The binder covers a helical surface of the transcriptional regulator BetI from Bacillota, where leucines and aromatic side chains lie among polar and charged ones. The binder itself is a 75-residue minibinder that faces the target mainly with its third and fourth helices. Nothing here has been assayed: every structure and every effect on binding is a model's prediction.

Target sequence: MRKEEKTRLRREKIITAALFEFATKGYQGFVINELCKVDGISKGVLYHNFSGKSDLYLTCFQESFEKALAVFLGVEGQVPSLADYMERRHQFYQQYPEHSHIFFEAMIATPEELEADIAPQKAIFLDLNEQVCQKLISESKSYLFGLE

Starting binder: MKEKEIEEFIEELSEINKEFGEKVKKILEETIEDPSNLEENLKELQKLAKEVYEDQGSEELVDNIFRAFHKVLFP

A model of the two together, with the target as the first chain:
Amino acid sequence: MRKEEKTRLRREKIITAALFEFATKGYQGFVINELCKVDGISKGVLYHNFSGKSDLYLTCFQESFEKALAVFLGVEGQVPSLADYMERRHQFYQQYPEHSHIFFEAMIATPEELEADIAPQKAIFLDLNEQVCQKLISESKSYLFGLE
Amino acid sequence: MKEKEIEEFIEELSEINKEFGEKVKKILEETIEDPSNLEENLKELQKLAKEVYEDQGSEELVDNIFRAFHKVLFP
């Protein structure tokens, strides 16, 4: 196994363990040393890859955000109908439960010290919600006024 | 801010016509209780929005009816 691949696999192992702990305990309840109970994750390995709790959370969140948007927008990247958006939110929760927990914590109950770091992604999510709402309104008005 | 704004909007509709406020409130409550009826409840909401528009001529009231529906689904 090449050195770069070993480094990537160790980083992914840390992220996977952190996802579970963040999803279970939330940002505030997370204790970084609990990850050291996982075989192959020492304090040395952990702090070689991440500077601390906030760095690790933002890394898990960025992965969660990318997965969420991919599911919400689908392959075509189009703003979904209301019904499709509801179904895709359910699909995200079913397919990626740990990522879903972190995503919605970050969006709805943002950790105070991370507000500035999360703000750009929060704006994108709120804009998507607004676009879905506008699509609902437009389609409903077309039904009421345009085809009668 | 979700429930308070929705309650204020329902109150606004009720001041215009008590039946409008009651019908919106009922549809929103039914949607919260059982989201599997989404399509049926949306059709009922669309019919109500048409009645509100015929009575008031206000696109803003119609927009707010659908914004309230969206907000109860995606709080």

Each mutant is made from, and compared with, the parent sequence, meaning the best design so far. All edits are in the binder.

## Mutant 1: Q46F and F74Q

Binder Gln46, in helix 3, hydrogen-bonds to target Ser140 and rests against Tyr143. Binder Phe74, in the terminal loop, covers target Leu82, Tyr85, Met86 and Arg89. Carrying both edits, the binder is predicted to attach far less firmly. No reliable bound arrangement emerges, and neither edit can be blamed alone.

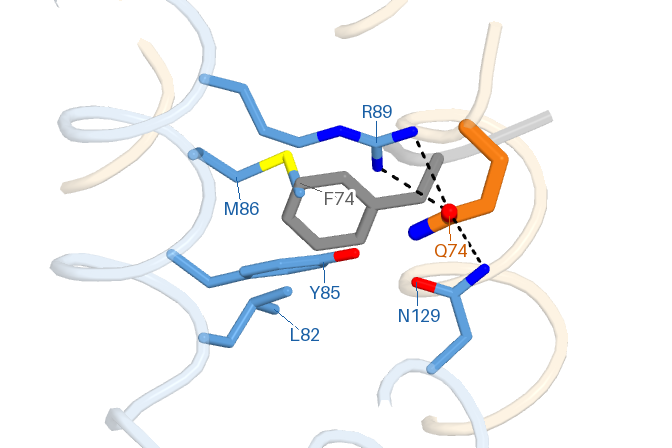
F74Q beside target Leu82, Tyr85, Met86 and Arg89, with the old side chain gray, the new one orange and target residues blue. The close-ups each come from a single predicted structure, whose polar contacts are dashed; only those that persist from model to model count as bonds in the text.

## Mutant 2: F69M

Binder Phe69, in helix 4, leans on target Leu82. Modelled binding under F69M is severely impaired, and the binder's placement becomes uncertain. Methionine is also hydrophobic, so the ring's shape or rigidity may be what matters.

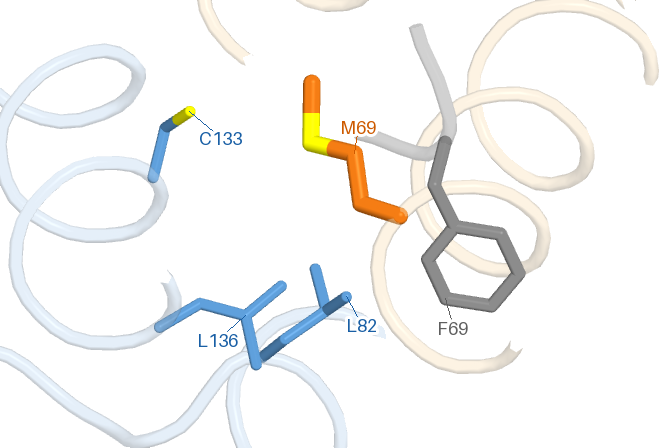
F69M near target Leu82, Cys133 and Leu136.

## Mutant 3: E39K and A49L

In helix 3, binder Glu39 grazes target Ala83, and binder Ala49 just reaches target Leu144. The computed outcome for engagement of the target is a large loss, with no dependable complex. Such faint original contacts do not explain it.

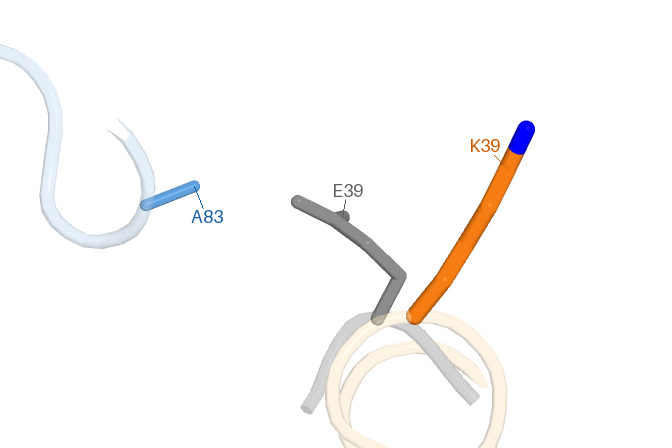
E39K overlaid on the parent's pose, near target Ala83.

## Mutant 4: R67Q and F69E

Binder Arg67, in helix 4, forms a salt bridge with target Glu130 and lies along Cys133 and Ile137; binder Phe69 touches target Leu82. Once these edits are in the sequence, expected affinity is much lower. The binder finds no convincing position. Losing the salt bridge or placing a charge beside leucine could each be costly.

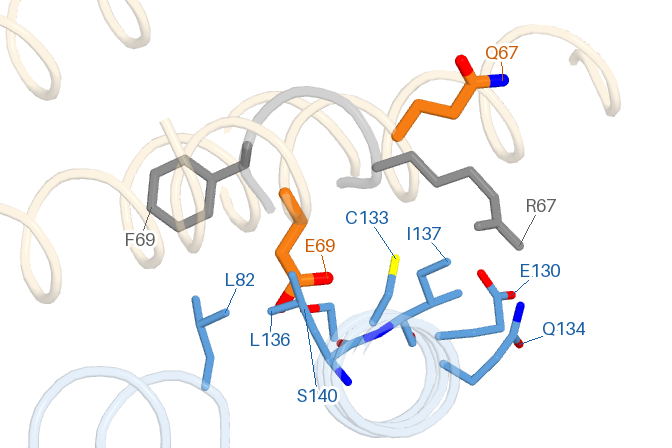
R67Q and F69E overlaid on the parent's pose, near target Leu82, Glu130, Cys133 and Ile137.

## Mutant 5: K50R and R67L

Binder Lys50, in helix 3, contacts target Leu144, while binder Arg67 pairs with target Glu130. With both replaced, this is likely a far poorer binder than the parent sequence. Its contacts cannot be trusted. K50R conserves charge, making R67L the likelier cause, though the edits are not separated.

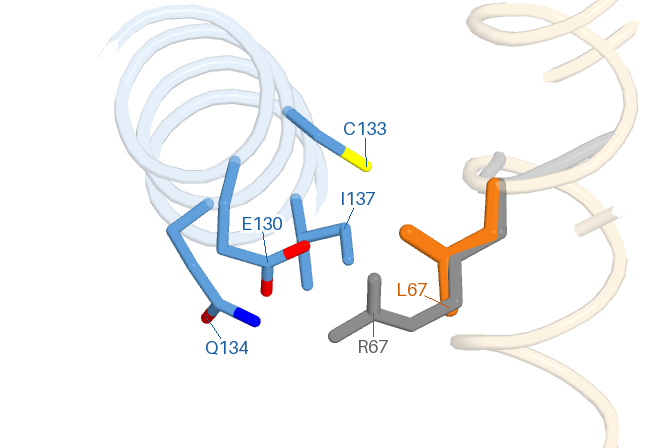
R67L overlaid on the parent's pose, near target Glu130, Cys133 and Ile137.

## Mutant 6: Q46Y

Binder Gln46, which meets target Ser140 and Tyr143, now changes alone. Q46Y seems to diminish predicted affinity sharply, leaving the complex poorly defined. A bulky, rigid ring may be unable to reproduce glutamine's hydrogen bond.

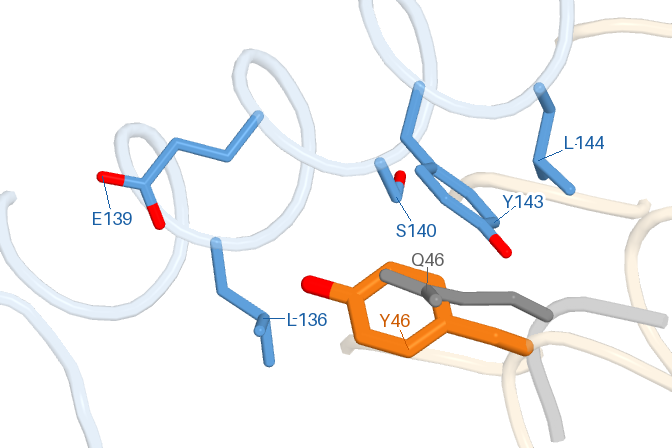
Q46Y near target Ser140 and Tyr143.

## Mutant 7: Q46E and R67E

Glutamates replace the binder's partners for target Ser140 and Glu130. Carrying them, the binder is expected to hold on much less firmly, and it has no clear placement. Repulsion is plausible at either site, since position 67 faces target Glu130 and position 46 lies near target Glu139.

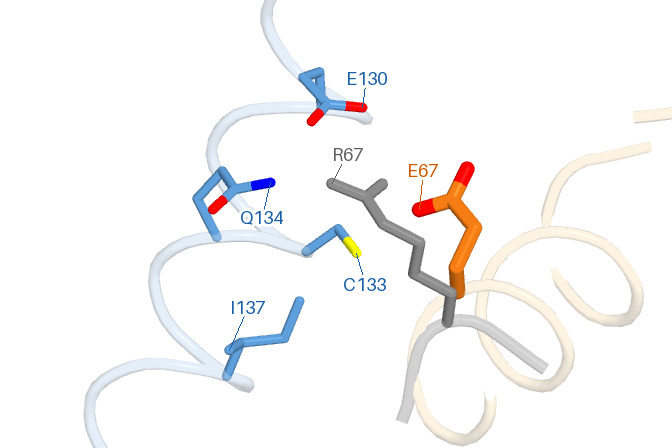
R67E near target Glu130, Cys133 and Ile137.

## Mutant 8: F66H

Binder Phe66, in helix 4, sits against target Leu136 and Ser140. Predicted binding under F66H is greatly impaired, with no trustworthy bound structure. Histidine is probably too polar for the surface around that leucine. The starting design is still the parent sequence.

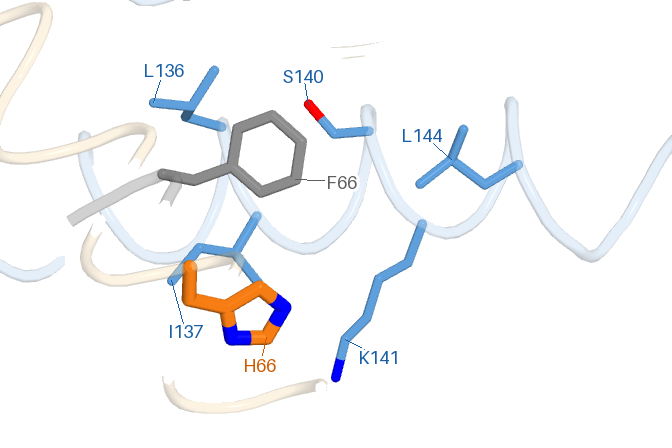
F66H overlaid on the parent's pose, near target Leu136, Ile137 and Ser140.

## Mutant 9: V24F and Q46R

Binder Val24, in helix 2, has no persistent target contact; binder Gln46 touches target Ser140 and Tyr143. The modelled outcome for engagement is an improvement, and both edits enter the parent sequence.

Arg46 keeps glutamine's hydrogen bond and packing, Phe24 makes no steady contact, and binder Leu42 shifts from target Leu136 to Leu82. A flexible, positive donor may suit the neighbourhood of target Glu139, although no salt bridge appears. An indirect contribution from Phe24 remains possible.

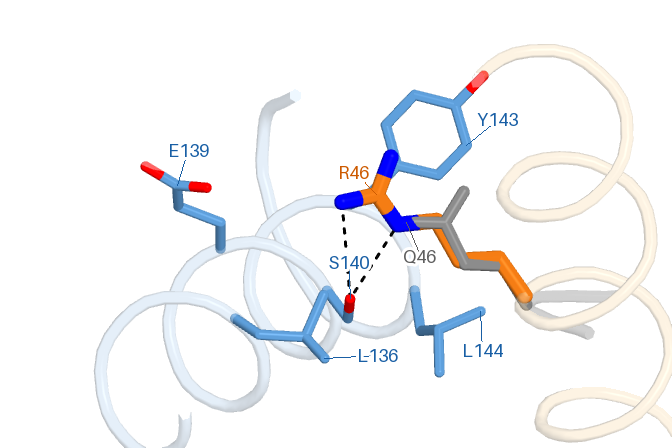
Q46R near target Glu139, Ser140 and Tyr143.

## Mutant 10: R67F

Binder Arg67, which bridges to target Glu130 and touches Cys133 and Ile137, is edited alone. Once R67F is in the sequence, computed affinity is far lower, and the binding geometry is unresolved. Phenylalanine offers packing but no charge, which suggests that the salt bridge matters, consistent with the earlier replacements here.

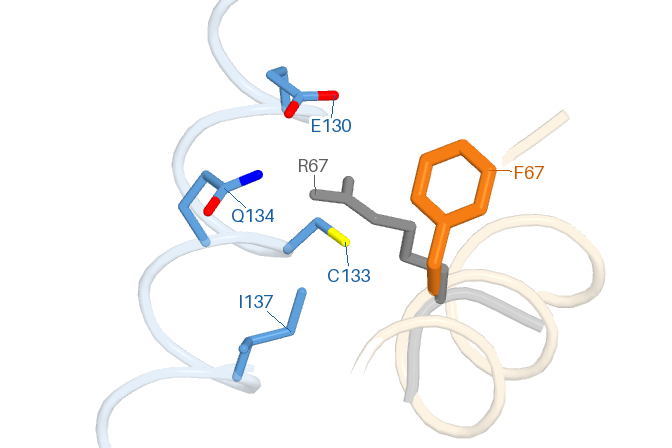
R67F near target Glu130, Cys133 and Ile137.

## Mutant 11: H70F

Binder His70, in helix 4, hydrogen-bonds to the backbone of target Asn129 and nestles against that residue, Val132 and Cys133. With H70F, this is likely a better binder than the parent sequence, and the edit is carried forward.

Phe70 gives up the hydrogen bond, retains the packing and also reaches target Leu82, while binder Ala49 settles onto target Leu144. This largely nonpolar site apparently rewards a hydrophobic ring more than a polar bond.

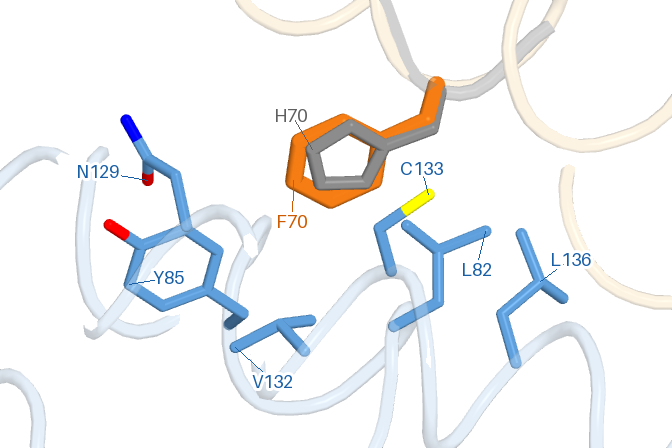
H70F among target Leu82, Asn129, Val132 and Cys133.

## Mutant 12: R46E

Binder Arg46 hydrogen-bonds to target Ser140 and lies against Tyr143. In the model, R46E seems to diminish affinity greatly. Glu46 only brushes target Ser140, Tyr143 and Leu144, and binder Ala49 loses its contact. The shorter, negative side chain cannot donate a hydrogen bond and may be repelled by target Glu139.

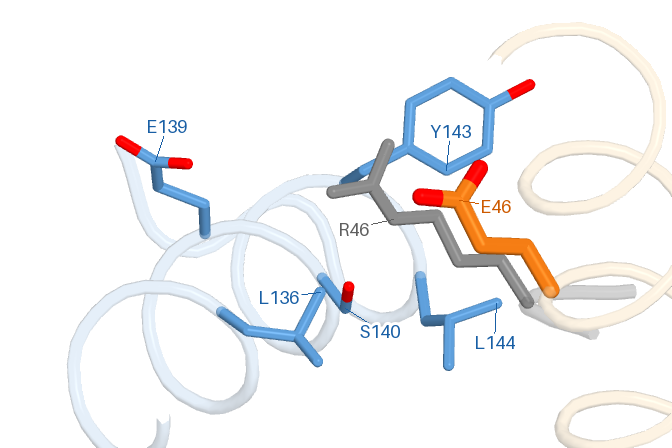
R46E near target Glu139, Ser140, Tyr143 and Leu144.

## Mutant 13: R46Q and F69Y

Binder Arg46, on target Ser140 and Tyr143, reverts to glutamine, and binder Phe69, on target Leu82, gains a hydroxyl. So edited, the binder is predicted to attach less firmly.

Gln46 keeps the hydrogen bond but trades target Tyr143 for Leu144, which binder Ala49 releases. Tyr69 still touches target Leu82. Either the altered packing or the added polarity could be responsible.

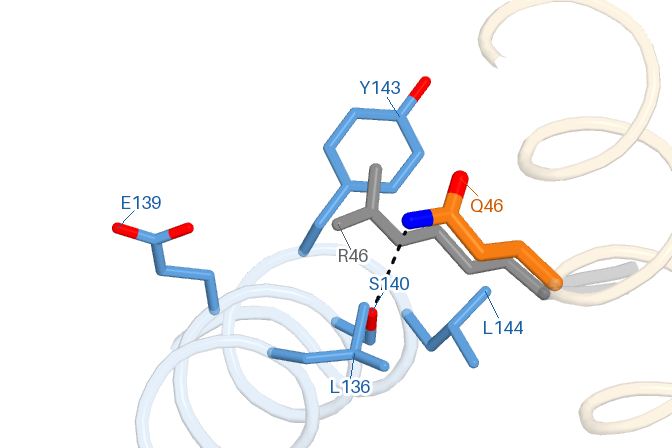
R46Q near target Ser140, Tyr143 and Leu144.

## Mutant 14: K50L and F70W

Binder Lys50 rests on target Leu144, and binder Phe70 on target Leu82, Asn129, Val132 and Cys133. Computed binding under these edits is impaired. Both new residues keep those partners, and Trp70 adds target Tyr85, so the contacts do not explain the loss or assign it to one edit.

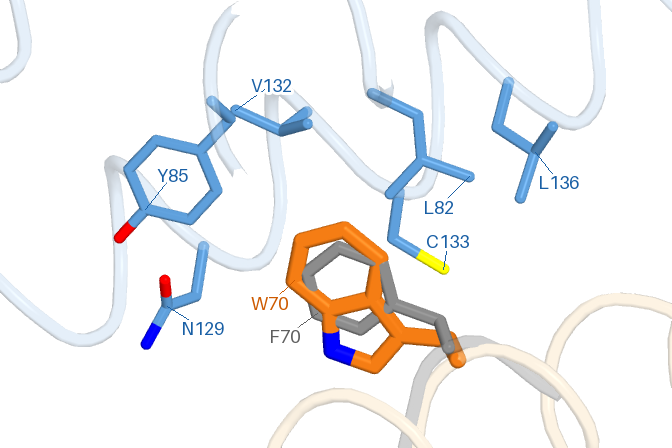
F70W among target Leu82, Tyr85, Asn129, Val132 and Cys133.

## Mutant 15: F66V and F74T

Binder Phe66 covers target Leu136 and Ser140; binder Phe74 covers target Leu82, Tyr85, Met86 and Arg89. The predicted outcome for engagement is essentially no change, and the parent sequence stays.

Val66 meets target Leu136 and Ile137, Thr74 retains only target Tyr85, and binder Leu73 leaves target Leu82. New contacts may compensate: binder Val62 and Phe70 reach target Leu144 and Leu136 respectively, and the backbone of binder Pro75 hydrogen-bonds to target Arg89.

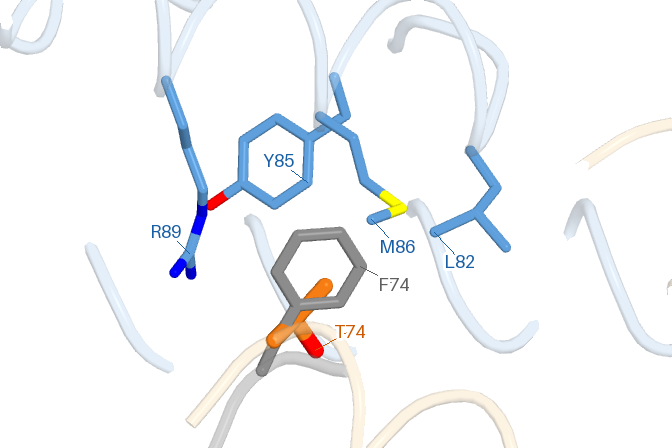
F74T near target Leu82, Tyr85, Met86 and Arg89.

## Mutant 16: F70L

Leucine replaces the binder ring that spans target Leu82, Asn129, Val132 and Cys133. Once F70L is in place, expected affinity is much lower.

Leu70 touches target Leu82, Cys133 and Leu136 but misses Asn129 and Val132, and binder Phe69 loses target Leu82. Binder Phe66, Phe74 and Pro75 pick up target Ile137, Asn129 and Ile108 respectively, apparently without making up for the ring. Hydrophobicity alone seems insufficient.

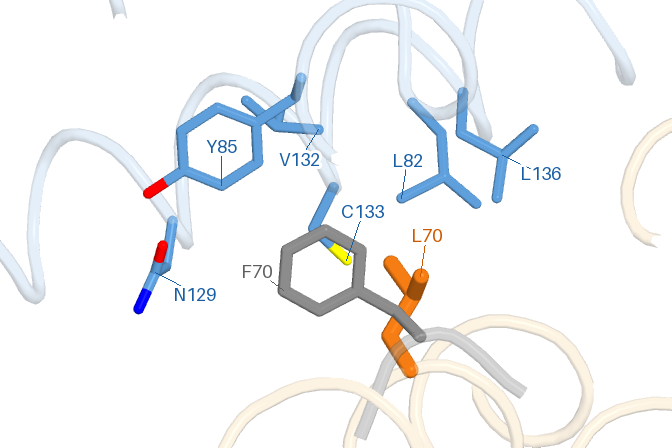
F70L among target Leu82, Asn129, Val132, Cys133 and Leu136.

## Mutant 17: F70V

The smaller valine now replaces binder Phe70 in the same site between target Leu82 and Cys133. This is likely a poorer binder than the parent sequence.

Val70 reaches only target Cys133. Binder Phe74 leaves target Arg89 for Asn129 and Val132, and binder Phe66 gains target Ile137. Phe74 may partly fill the vacancy, which could explain why valine costs less than leucine.

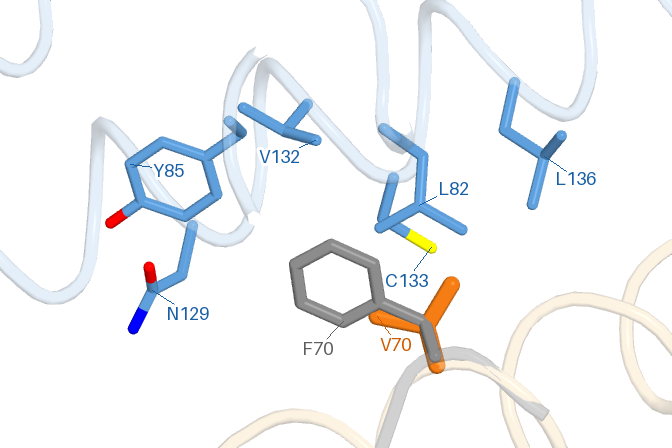
F70V near target Asn129, Val132 and Cys133.

## Mutant 18: E59K

Binder Glu59, in helix 4, forms a salt bridge with target Lys141. E59K seems to leave modelled affinity about intact, and it is not kept. Lys59 lies against target Phe145 instead. The lost bridge may be dispensable because binder Asp63 also pairs with target Lys141.

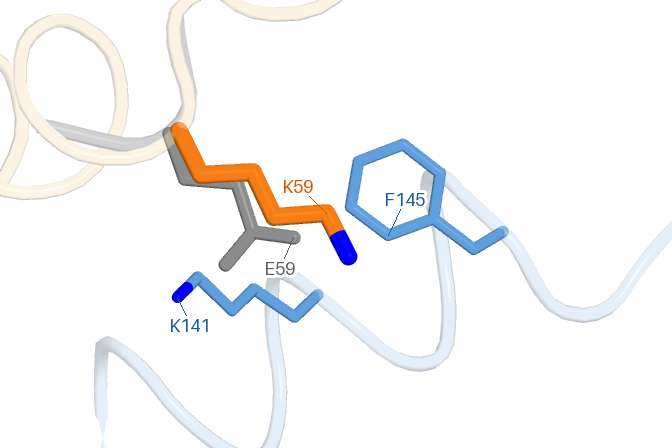
E59K near target Lys141 and Phe145.

## What this target wants

The best design carries V24F, Q46R and H70F. It is predicted to bind far better than the starting design, with a confidently modelled interface.

Final binder: MKEKEIEEFIEELSEINKEFGEKFKKILEETIEDPSNLEENLKELRKLAKEVYEDQGSEELVDNIFRAFFKVLFP

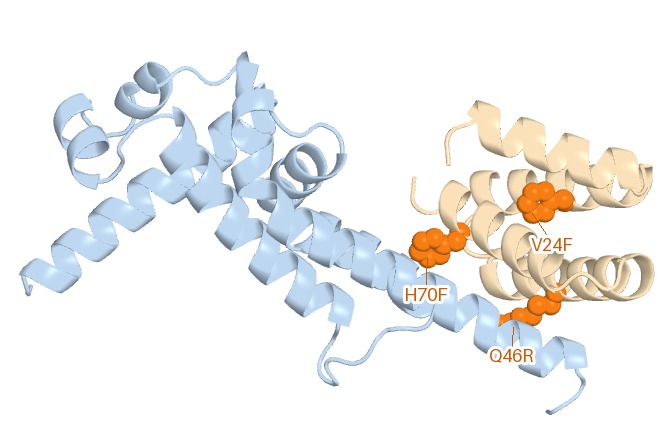
The whole final complex, with the target pale blue, the binder pale orange and side chains that differ from the start as orange spheres.

The predictions favor a hydrophobic face on helix 4, supported by specific polar contacts. Binder position 70 prefers phenylalanine, which spans target Leu82, Asn129, Val132 and Cys133, over histidine, leucine or valine. Phenylalanine is also the best residue tried at 69, against target Leu82. Position 67 favors arginine opposite target Glu130. Position 46 suits a flexible hydrogen-bond donor for target Ser140, probably arginine, though its gain is never separated from V24F.

The model is more permissive about the charge at 59. It also accepts valine at 66 together with threonine at 74, where neighbouring contacts rearrange. Binder Leu38, Leu42, Ala49, Lys50, Tyr53 and Leu73 complete the packing, but none is tested alone.

The predictions argue against glutamate or an aromatic ring at 46, histidine at 66, removing the positive charge at 67, and exchanging the ring at 69 or 70 for a nonaromatic side chain.